The target was a DUF7674 family protein from Pseudomonas: MSHSSMPRLESIPAFYEFVRSAFPDIATKANRKYFDEWGDPLPQFEYSWFHSLANALNVQMNRGVAPGNHLPLFTLISDALGDCSAEVRNCIDVSFVENLFWQVPADKAEGYWQQLPDPLKQLYLQFHRRAPA

The starting antibody Fv, numbered sequentially along each of VH and VL, was: VH: EVQLVQSGAEVKKPGSSVKVSCKASGGNFRRSHISWVRQAPGQGLEWMGVIYLINGLTNYAQKFQGRVTITADESTSTAYMELSSLRSEDTAVYYCARFLPDDVDVDGQIYWGQGTLVTVSS VL: NFMLTQPHSVSESPGKTVTISCTRSSGSIEEYGVQWYQQRPGSAPTTVIYDDDARPSGVPDRFSGSIDSSSNSASLTISGLKTEDEADYYCQSTDYDLKVSVFGGGTKLTVL

This is the structural model for those sequences.
Amino acid sequence: MSHSSMPRLESIPAFYEFVRSAFPDIATKANRKYFDEWGDPLPQFEYSWFHSLANALNVQMNRGVAPGNHLPLFTLISDALGDCSAEVRNCIDVSFVENLFWQVPADKAEGYWQQLPDPLKQLYLQFHRRAPA
Amino acid sequence: EVQLVQSGAEVKKPGSSVKVSCKASGGNFRRSHISWVRQAPGQGLEWMGVIYLINGLTNYAQKFQGRVTITADESTSTAYMELSSLRSEDTAVYYCARFLPDDVDVDGQIYWGQGTLVTVSS
Amino acid sequence: NFMLTQPHSVSESPGKTVTISCTRSSGSIEEYGVQWYQQRPGSAPTTVIYDDDARPSGVPDRFSGSIDSSSNSASLTISGLKTEDEADYYCQSTDYDLKVSVFGGGTKLTVL
């Protein structure tokens, strides 16, 4: 399914399923990160899965994958902020954005930061008080 | 430095149990999982089971279900594998293997203990 | 459950390139990471490839890993073969649904 059309996302499980179907390659990498840490889905694993998605993206940055490869995913997540429940907003803010760029060197983070949609940049700056680069 | 140091070799009688220890150092103990793998003489590697240290979850290969118990003690950073109802076919070198999830410089590396020979003979 | 099938043995001359295959019998090989281990006689295994293609620190860049979705297989490629590469090589993958891991049968690499 293309990410060109997004329903209003009322629940974290629905958001999780939408992201998985739209971006199966990076979602598979996020699943590996989740299972490497937890082994089995815990209650509310979809919330924590977005932390694992951020970690998978941080690895992509460290491996030098160009920002353009993941820009559609960041755009989808940013678009979800425009029309979602409070629970989904909290998940994007705390589980995903807060953990983005963790242990990514400045030179590898810079291109991703420049391309990151503004709503996600604002969430990041509200928590971290500075850009990752 | 990540290191795994296992307990020493053991000689056991059929029908008894063995408990092998694996002391881990380096890295975040809770954010790893430890697997146990055995290798009978002249044979390949055989996965036995895993413990996820963050939550204590264990999973075992079907072949060993009911005979193997994997535990961990966070205070000593030590994992244990106990295999019961030993038979001569259980003679093998038993390895622990530790996975550390991603940090920037730890690309999900898997570190191996030195191995513990368990000999089951009458 | 699934199986990982490796050739029993492969051989090649020093300085050449060898590829060791690892074919998954069911489930997509892309869905779970593939690890590769080297084991010299009398020694514990060591990791040469993690997560399909990631090389741990200290592993020479002549070791590389890859995935071929069409054949549902992973490959370990060793270029510039050295006599010290002579060892047994094992692949490993995970069954996400059963939460268990599986090793391939192992491949004896001979460097002639």

All structures and binding outcomes described here came from computation, and none was measured experimentally.

## Step 1: VH position 33

With VH histidine 33 changed to asparagine, the design ranked far above the starting Fv in predicted binding. In CDR-H1, the histidine had simply rested against target Asp36, whereas the asparagine formed a hydrogen bond to its backbone. VH Pro101 also gained contact with target Glu37, and VL Tyr96 with target Arg32. The compact amide probably fitted this stretch of backbone better than the ring. The variant became the incumbent, the best design so far and the basis for the next substitution.

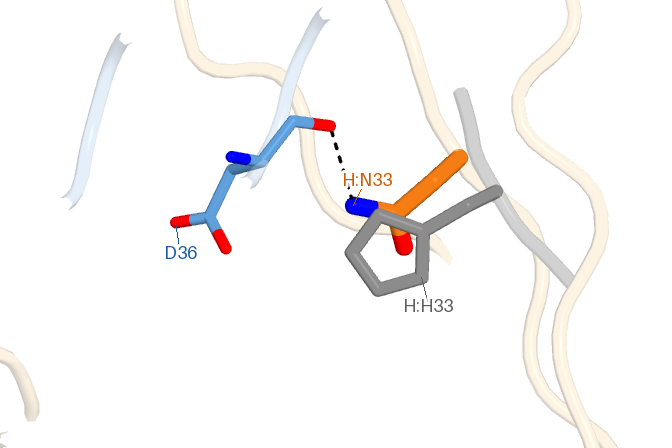
VH histidine 33 to asparagine beside target Asp36, with the old side chain gray, the new one orange and the target residue blue. Dashes in these pictures mark polar contacts in a single prediction; the text counts only contacts that most of the models share.

## Step 2: VH position 101

Changing VH proline 101 to threonine gave a binder predicted to be tighter than the incumbent. Both residues lay against target Asp36 and Glu37 from CDR-H3. The proline's backbone hydrogen bond to target Lys33 disappeared, while VH Arg31 settled against target Glu37. Release from the proline ring may have let the loop adjust, although the contacts alone did not explain the gain. Threonine was carried forward.

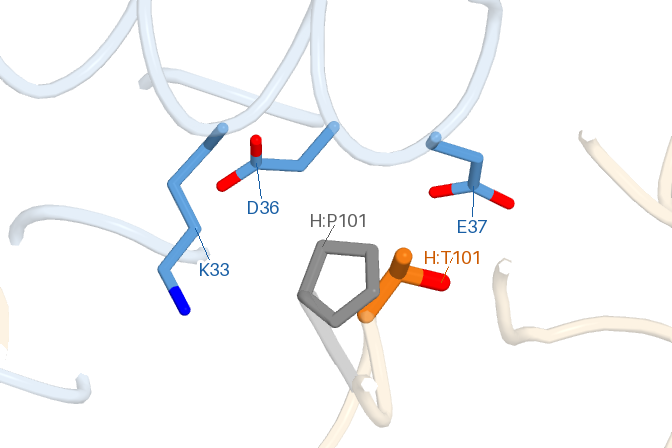
VH proline 101 to threonine, with target Lys33, Asp36 and Glu37.

## Step 3: VL position 54

Judged against the incumbent, the computed effect of VL alanine 54 to asparagine was neutral. This CDR-L2 position exchanged simple contact with target Arg63 for a hydrogen bond, but VL Asp51 lost its salt bridge to the same arginine. Packing also shifted around target Phe35 and Trp102. The gains and losses plausibly cancelled, and alanine stayed.

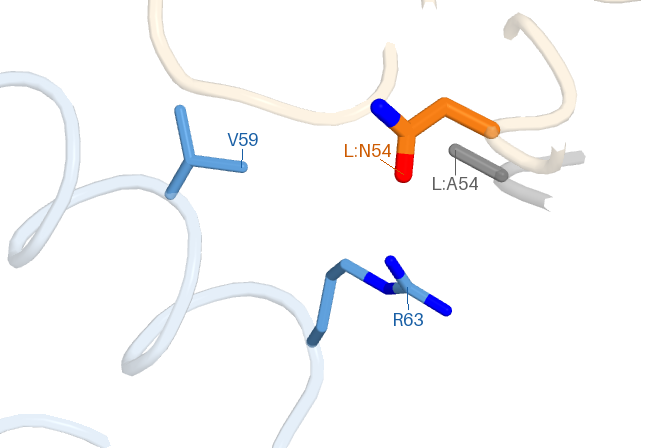
VL alanine 54 to asparagine, with target Val59 and Arg63.

## Step 4: VH position 103

The effect of VH aspartate 103 to tyrosine on predicted binding was neutral. Either residue at this CDR-H3 position only grazed target Lys33 and Gln103, which probably explained why trading a charge for an aromatic ring mattered so little. The incumbent was retained.

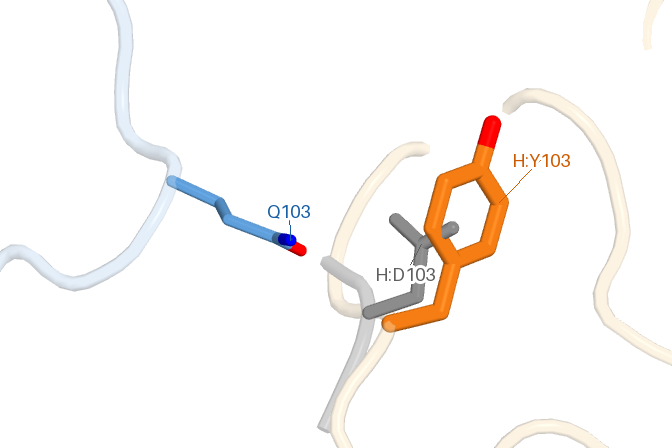
VH aspartate 103 to tyrosine, with target Gln103.

## Step 5: VH position 52

In the model, VH tyrosine 52 to valine weakened the interface. The CDR-H2 tyrosine had spread across target Phe35, Asp36, Trp38 and Gly39, while valine reached only Trp38. VH Arg31 and VH Ile54 also lost their packing against target Glu37. A short, branched side chain apparently could not cover the patch where the target helix gave way to a loop, and tyrosine was kept.

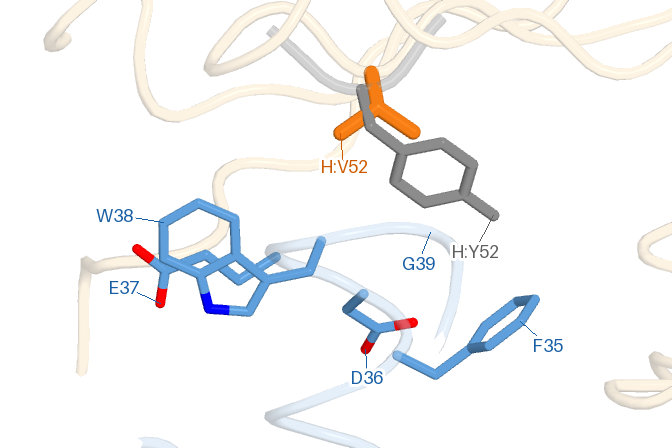
VH tyrosine 52 to valine, with target residues Phe35 through Gly39.

## Step 6: VH position 102

The VH aspartate 102 to glutamate variant was predicted to perform on par with the incumbent. The CDR-H3 aspartate had made a backbone hydrogen bond to target Trp102, whereas glutamate merely brushed target Trp102 and Gln103. That bond therefore seemed to contribute little. Aspartate remained.

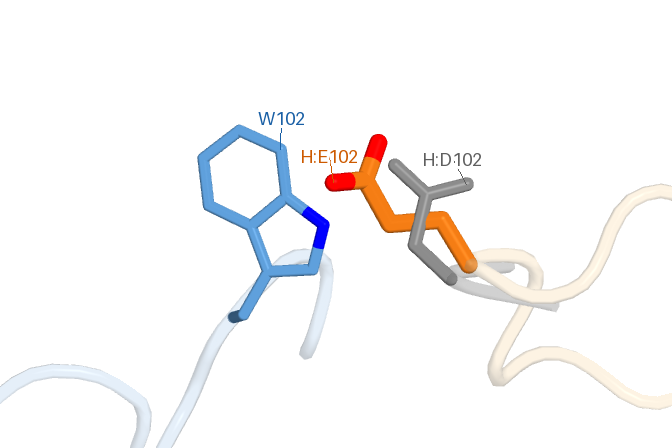
VH aspartate 102 to glutamate, with target Trp102.

## Step 7: VH position 105

With VH aspartate 105 changed to glutamate, the design ranked alongside the incumbent in computed binding. This CDR-H3 position had only marginal contact with target Asn62 before and after. The extra methylene preserved the charge and found no new partner, and the substitution was not adopted.

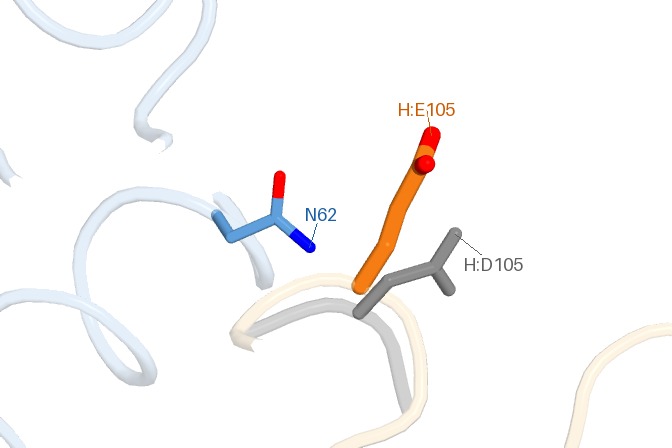
VH aspartate 105 to glutamate, with target Asn62.

## Step 8: VL position 33

Changing VL glycine 33 to tryptophan gave a binder expected to be looser than the incumbent. The CDR-L1 glycine had scarcely reached target Arg32, while the indole lay against both that residue and target Lys29. However, VL Asp52 lost its salt bridge to target Arg32, and VH Tyr52 traded contact with target Phe35 for Glu37. The added bulk may have disrupted a charge pair worth more than the new packing. Glycine was kept.

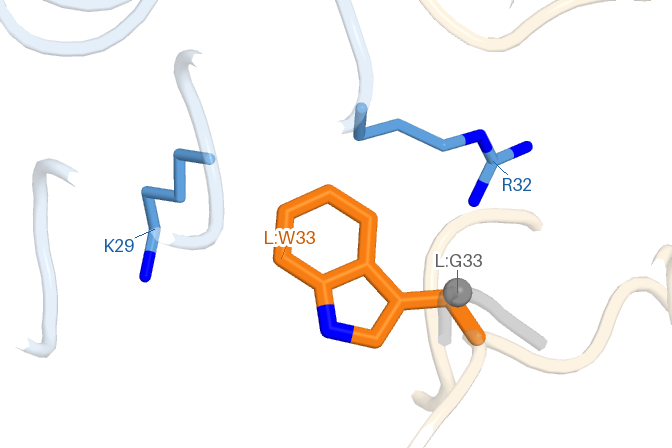
VL glycine 33 to tryptophan, with target Lys29 and Arg32.

## Step 9: VH position 99

Relative to the incumbent, the predicted effect of VH phenylalanine 99 to lysine was an improvement. The CDR-H3 phenylalanine had presented a nonpolar ring to target Asp36; lysine preserved the contact and added a salt bridge. Elsewhere, VL Tyr96 reached target Asn31, while packing was lost between VH Tyr52 and target Phe35 and between VL Lys99 and target Asp40. Giving the carboxylate a complementary charge probably outweighed those losses. This variant became the incumbent.

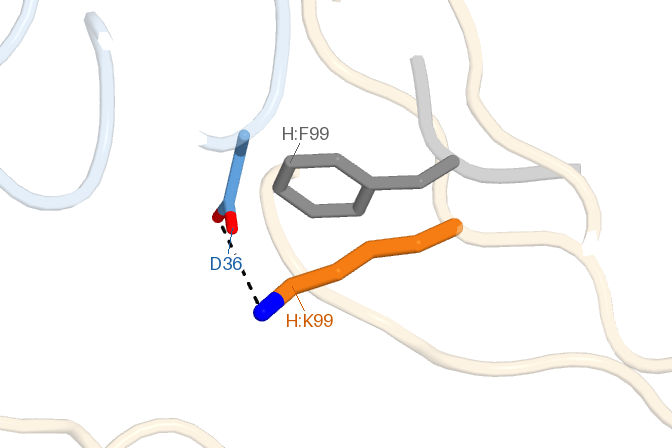
VH phenylalanine 99 to lysine, with target Asp36.

## Step 10: VH position 33

The effect of reverting VH asparagine 33 to histidine on modelled binding was detrimental. The hydrogen bond to the backbone of target Asp36 gave way to simple contact, and VH Asp107 lost both its salt bridge to target Lys33 and its contact with target Val59. As in step 1, the amide appeared to be the better fit, now with different residues in CDR-H3. Asparagine was retained.

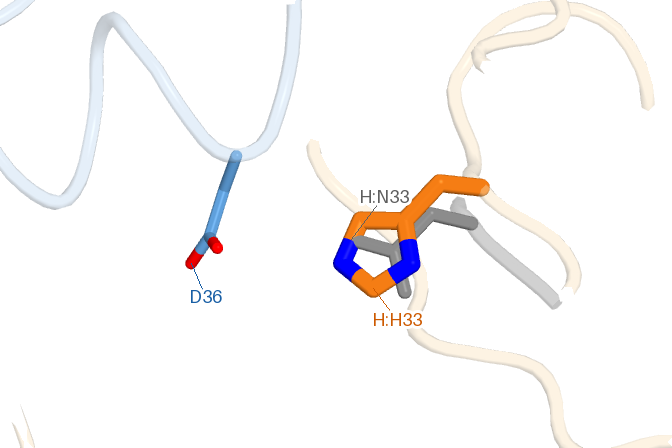
VH asparagine 33 to histidine, with target Asp36.

## Step 11: VL position 99

According to the model, VL lysine 99 to arginine weakened the interface. The CDR-L3 arginine kept the salt bridge to target Asp40 and added packing there and at target Gly39. VL Tyr96 left target Asn31 and engaged target Asp36 through packing and a hydrogen bond. Meanwhile, VH Val104 lost its backbone hydrogen bond to target Gln103. The local contacts did not explain the decline, so the cost may have lain in these wider shifts. Lysine stayed.

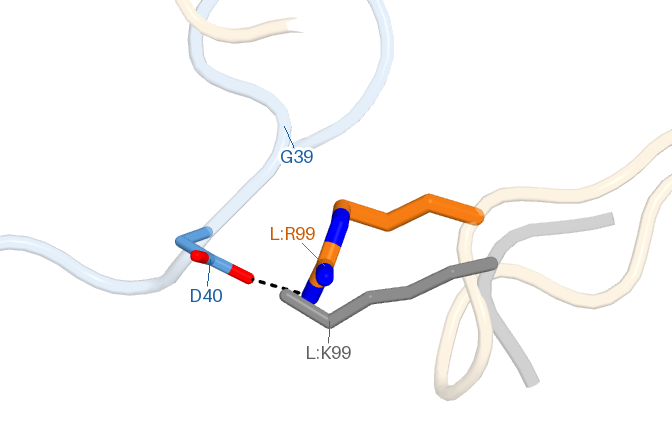
VL lysine 99 to arginine, with target Gly39 and Asp40.

## Step 12: VH position 31

Against the target, the VH arginine 31 to lysine variant was expected to perform about as well as the incumbent. Lysine gave up the arginine's packing against target Glu37 but maintained the salt bridge, suggesting that charge mattered more than shape at this CDR-H1 position. The incumbent kept its arginine.

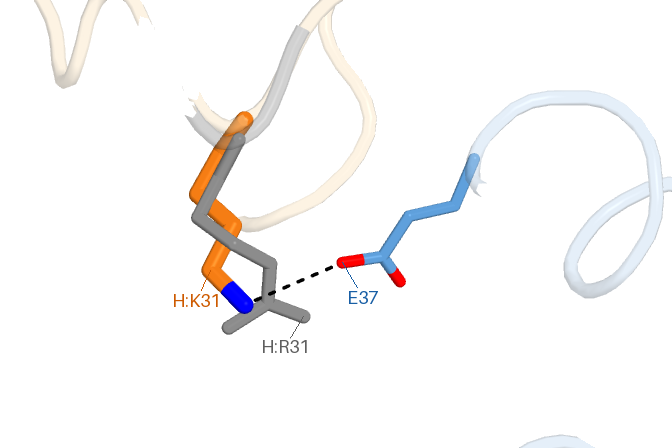
VH arginine 31 to lysine, with target Glu37.

## Step 13: VH position 33

With VH asparagine 33 changed to arginine, the design fell below the incumbent in predicted binding. Arginine lay against target Asp36 and formed a salt bridge with it, but the hydrogen bond to its backbone was gone. VH Val104 also lost its backbone bond to target Gln103, and VH Asp107 its contact with target Val59. With VH Lys99 already paired to target Asp36, another cation may have offered little, and arginine, like histidine, was perhaps too bulky. Asparagine again remained.

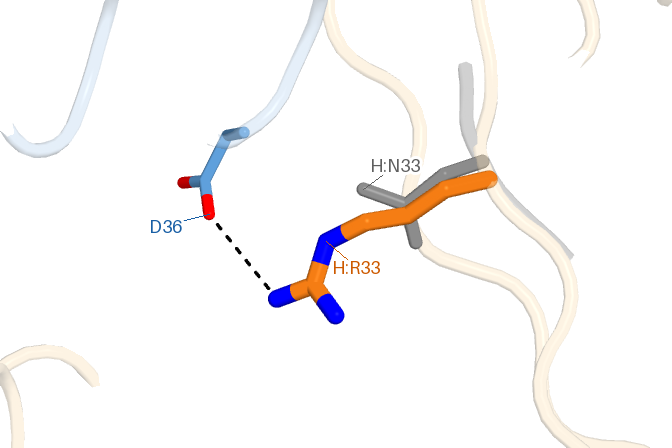
VH asparagine 33 to arginine, with target Asp36.

## Step 14: VH position 104

Changing VH valine 104 to lysine produced a binder predicted to be far looser than the incumbent. The CDR-H3 valine had nestled among target Asn58, Asn62 and Gln103, with backbone hydrogen bonds to Asn62 and Gln103. Lysine held on to target Gln103 and met target Trp102, but left both asparagines. VH Asp107 also lost target Lys33 and Val59.

New interactions of VH Asp103 with target His51 and of VL Asp53 with target Arg63 did not compensate. The long, charged side chain probably could not occupy the valine's niche and displaced the loop. Valine was kept.

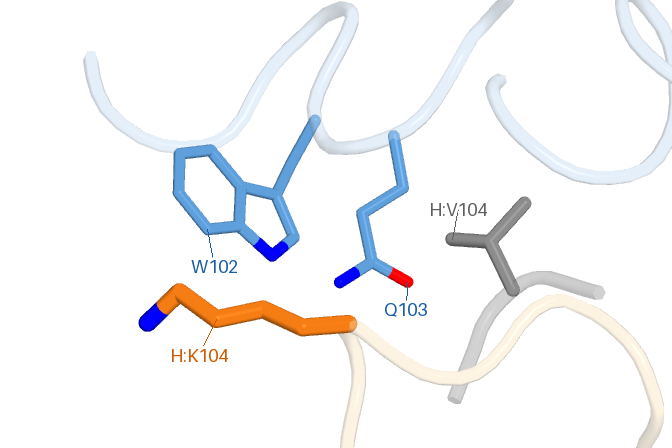
VH valine 104 to lysine, with target Trp102 and Gln103 and the old binder laid onto the new pose.

## Step 15: VH position 102

Compared with the incumbent, the computed effect of VH aspartate 102 to phenylalanine was neutral. By this stage the aspartate only skimmed target Trp102 and Gln103. Phenylalanine leaned against target Trp102, and VH Asp103 gained a hydrogen bond to target Gln103, without evident benefit. Together with step 6, this suggested a tolerant position. The incumbent stood.

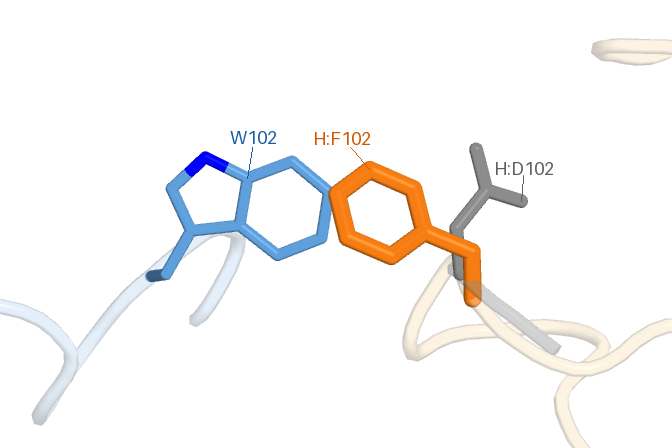
VH aspartate 102 to phenylalanine, with target Trp102.

## The resulting design

The best design overall was the incumbent from step 9, which ranked far above the starting Fv in predicted binding. It combined VH histidine 33 to asparagine, VH proline 101 to threonine and VH phenylalanine 99 to lysine, and its interface was modelled with confidence.

Its sequence was: VH: EVQLVQSGAEVKKPGSSVKVSCKASGGNFRRSNISWVRQAPGQGLEWMGVIYLINGLTNYAQKFQGRVTITADESTSTAYMELSSLRSEDTAVYYCARKLTDDVDVDGQIYWGQGTLVTVSS VL: NFMLTQPHSVSESPGKTVTISCTRSSGSIEEYGVQWYQQRPGSAPTTVIYDDDARPSGVPDRFSGSIDSSSNSASLTISGLKTEDEADYYCQSTDYDLKVSVFGGGTKLTVL

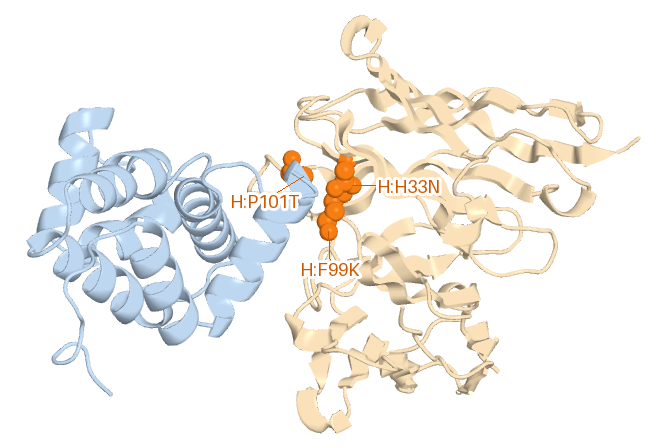
The whole final complex, with the target pale blue, the binder pale orange and the side chains that differ from the start as orange spheres.

## What the predictions favored

Along target Asp36 to Asp40, the predictions favored a small amide at VH 33 to bond with the Asp36 backbone, lysine at VH 99 to pair with its charge, threonine over proline at VH 101, and a broad aromatic side chain at VH 52. Target Glu37 accepted either arginine or lysine at VH 31, whereas lysine was preferred at VL 99, opposite target Asp40.

Elsewhere, they favored a compact valine at VH 104, seated among target Asn58, Asn62 and Gln103. Aspartates at VL 51, VL 52 and VH 107 complemented the target's basic Arg32, Lys33 and Arg63, although these aspartates were never themselves substituted. VH 102, 103 and 105 and VL 54 tolerated the substitutions tried without predicted gain.

The predictions argued against histidine or arginine at VH 33, a bulky ring at VL 33, a short side chain at VH 52 and, above all, a long cation at VH 104. Added local contact was generally not favored when it came at the expense of established hydrogen bonds or salt bridges elsewhere.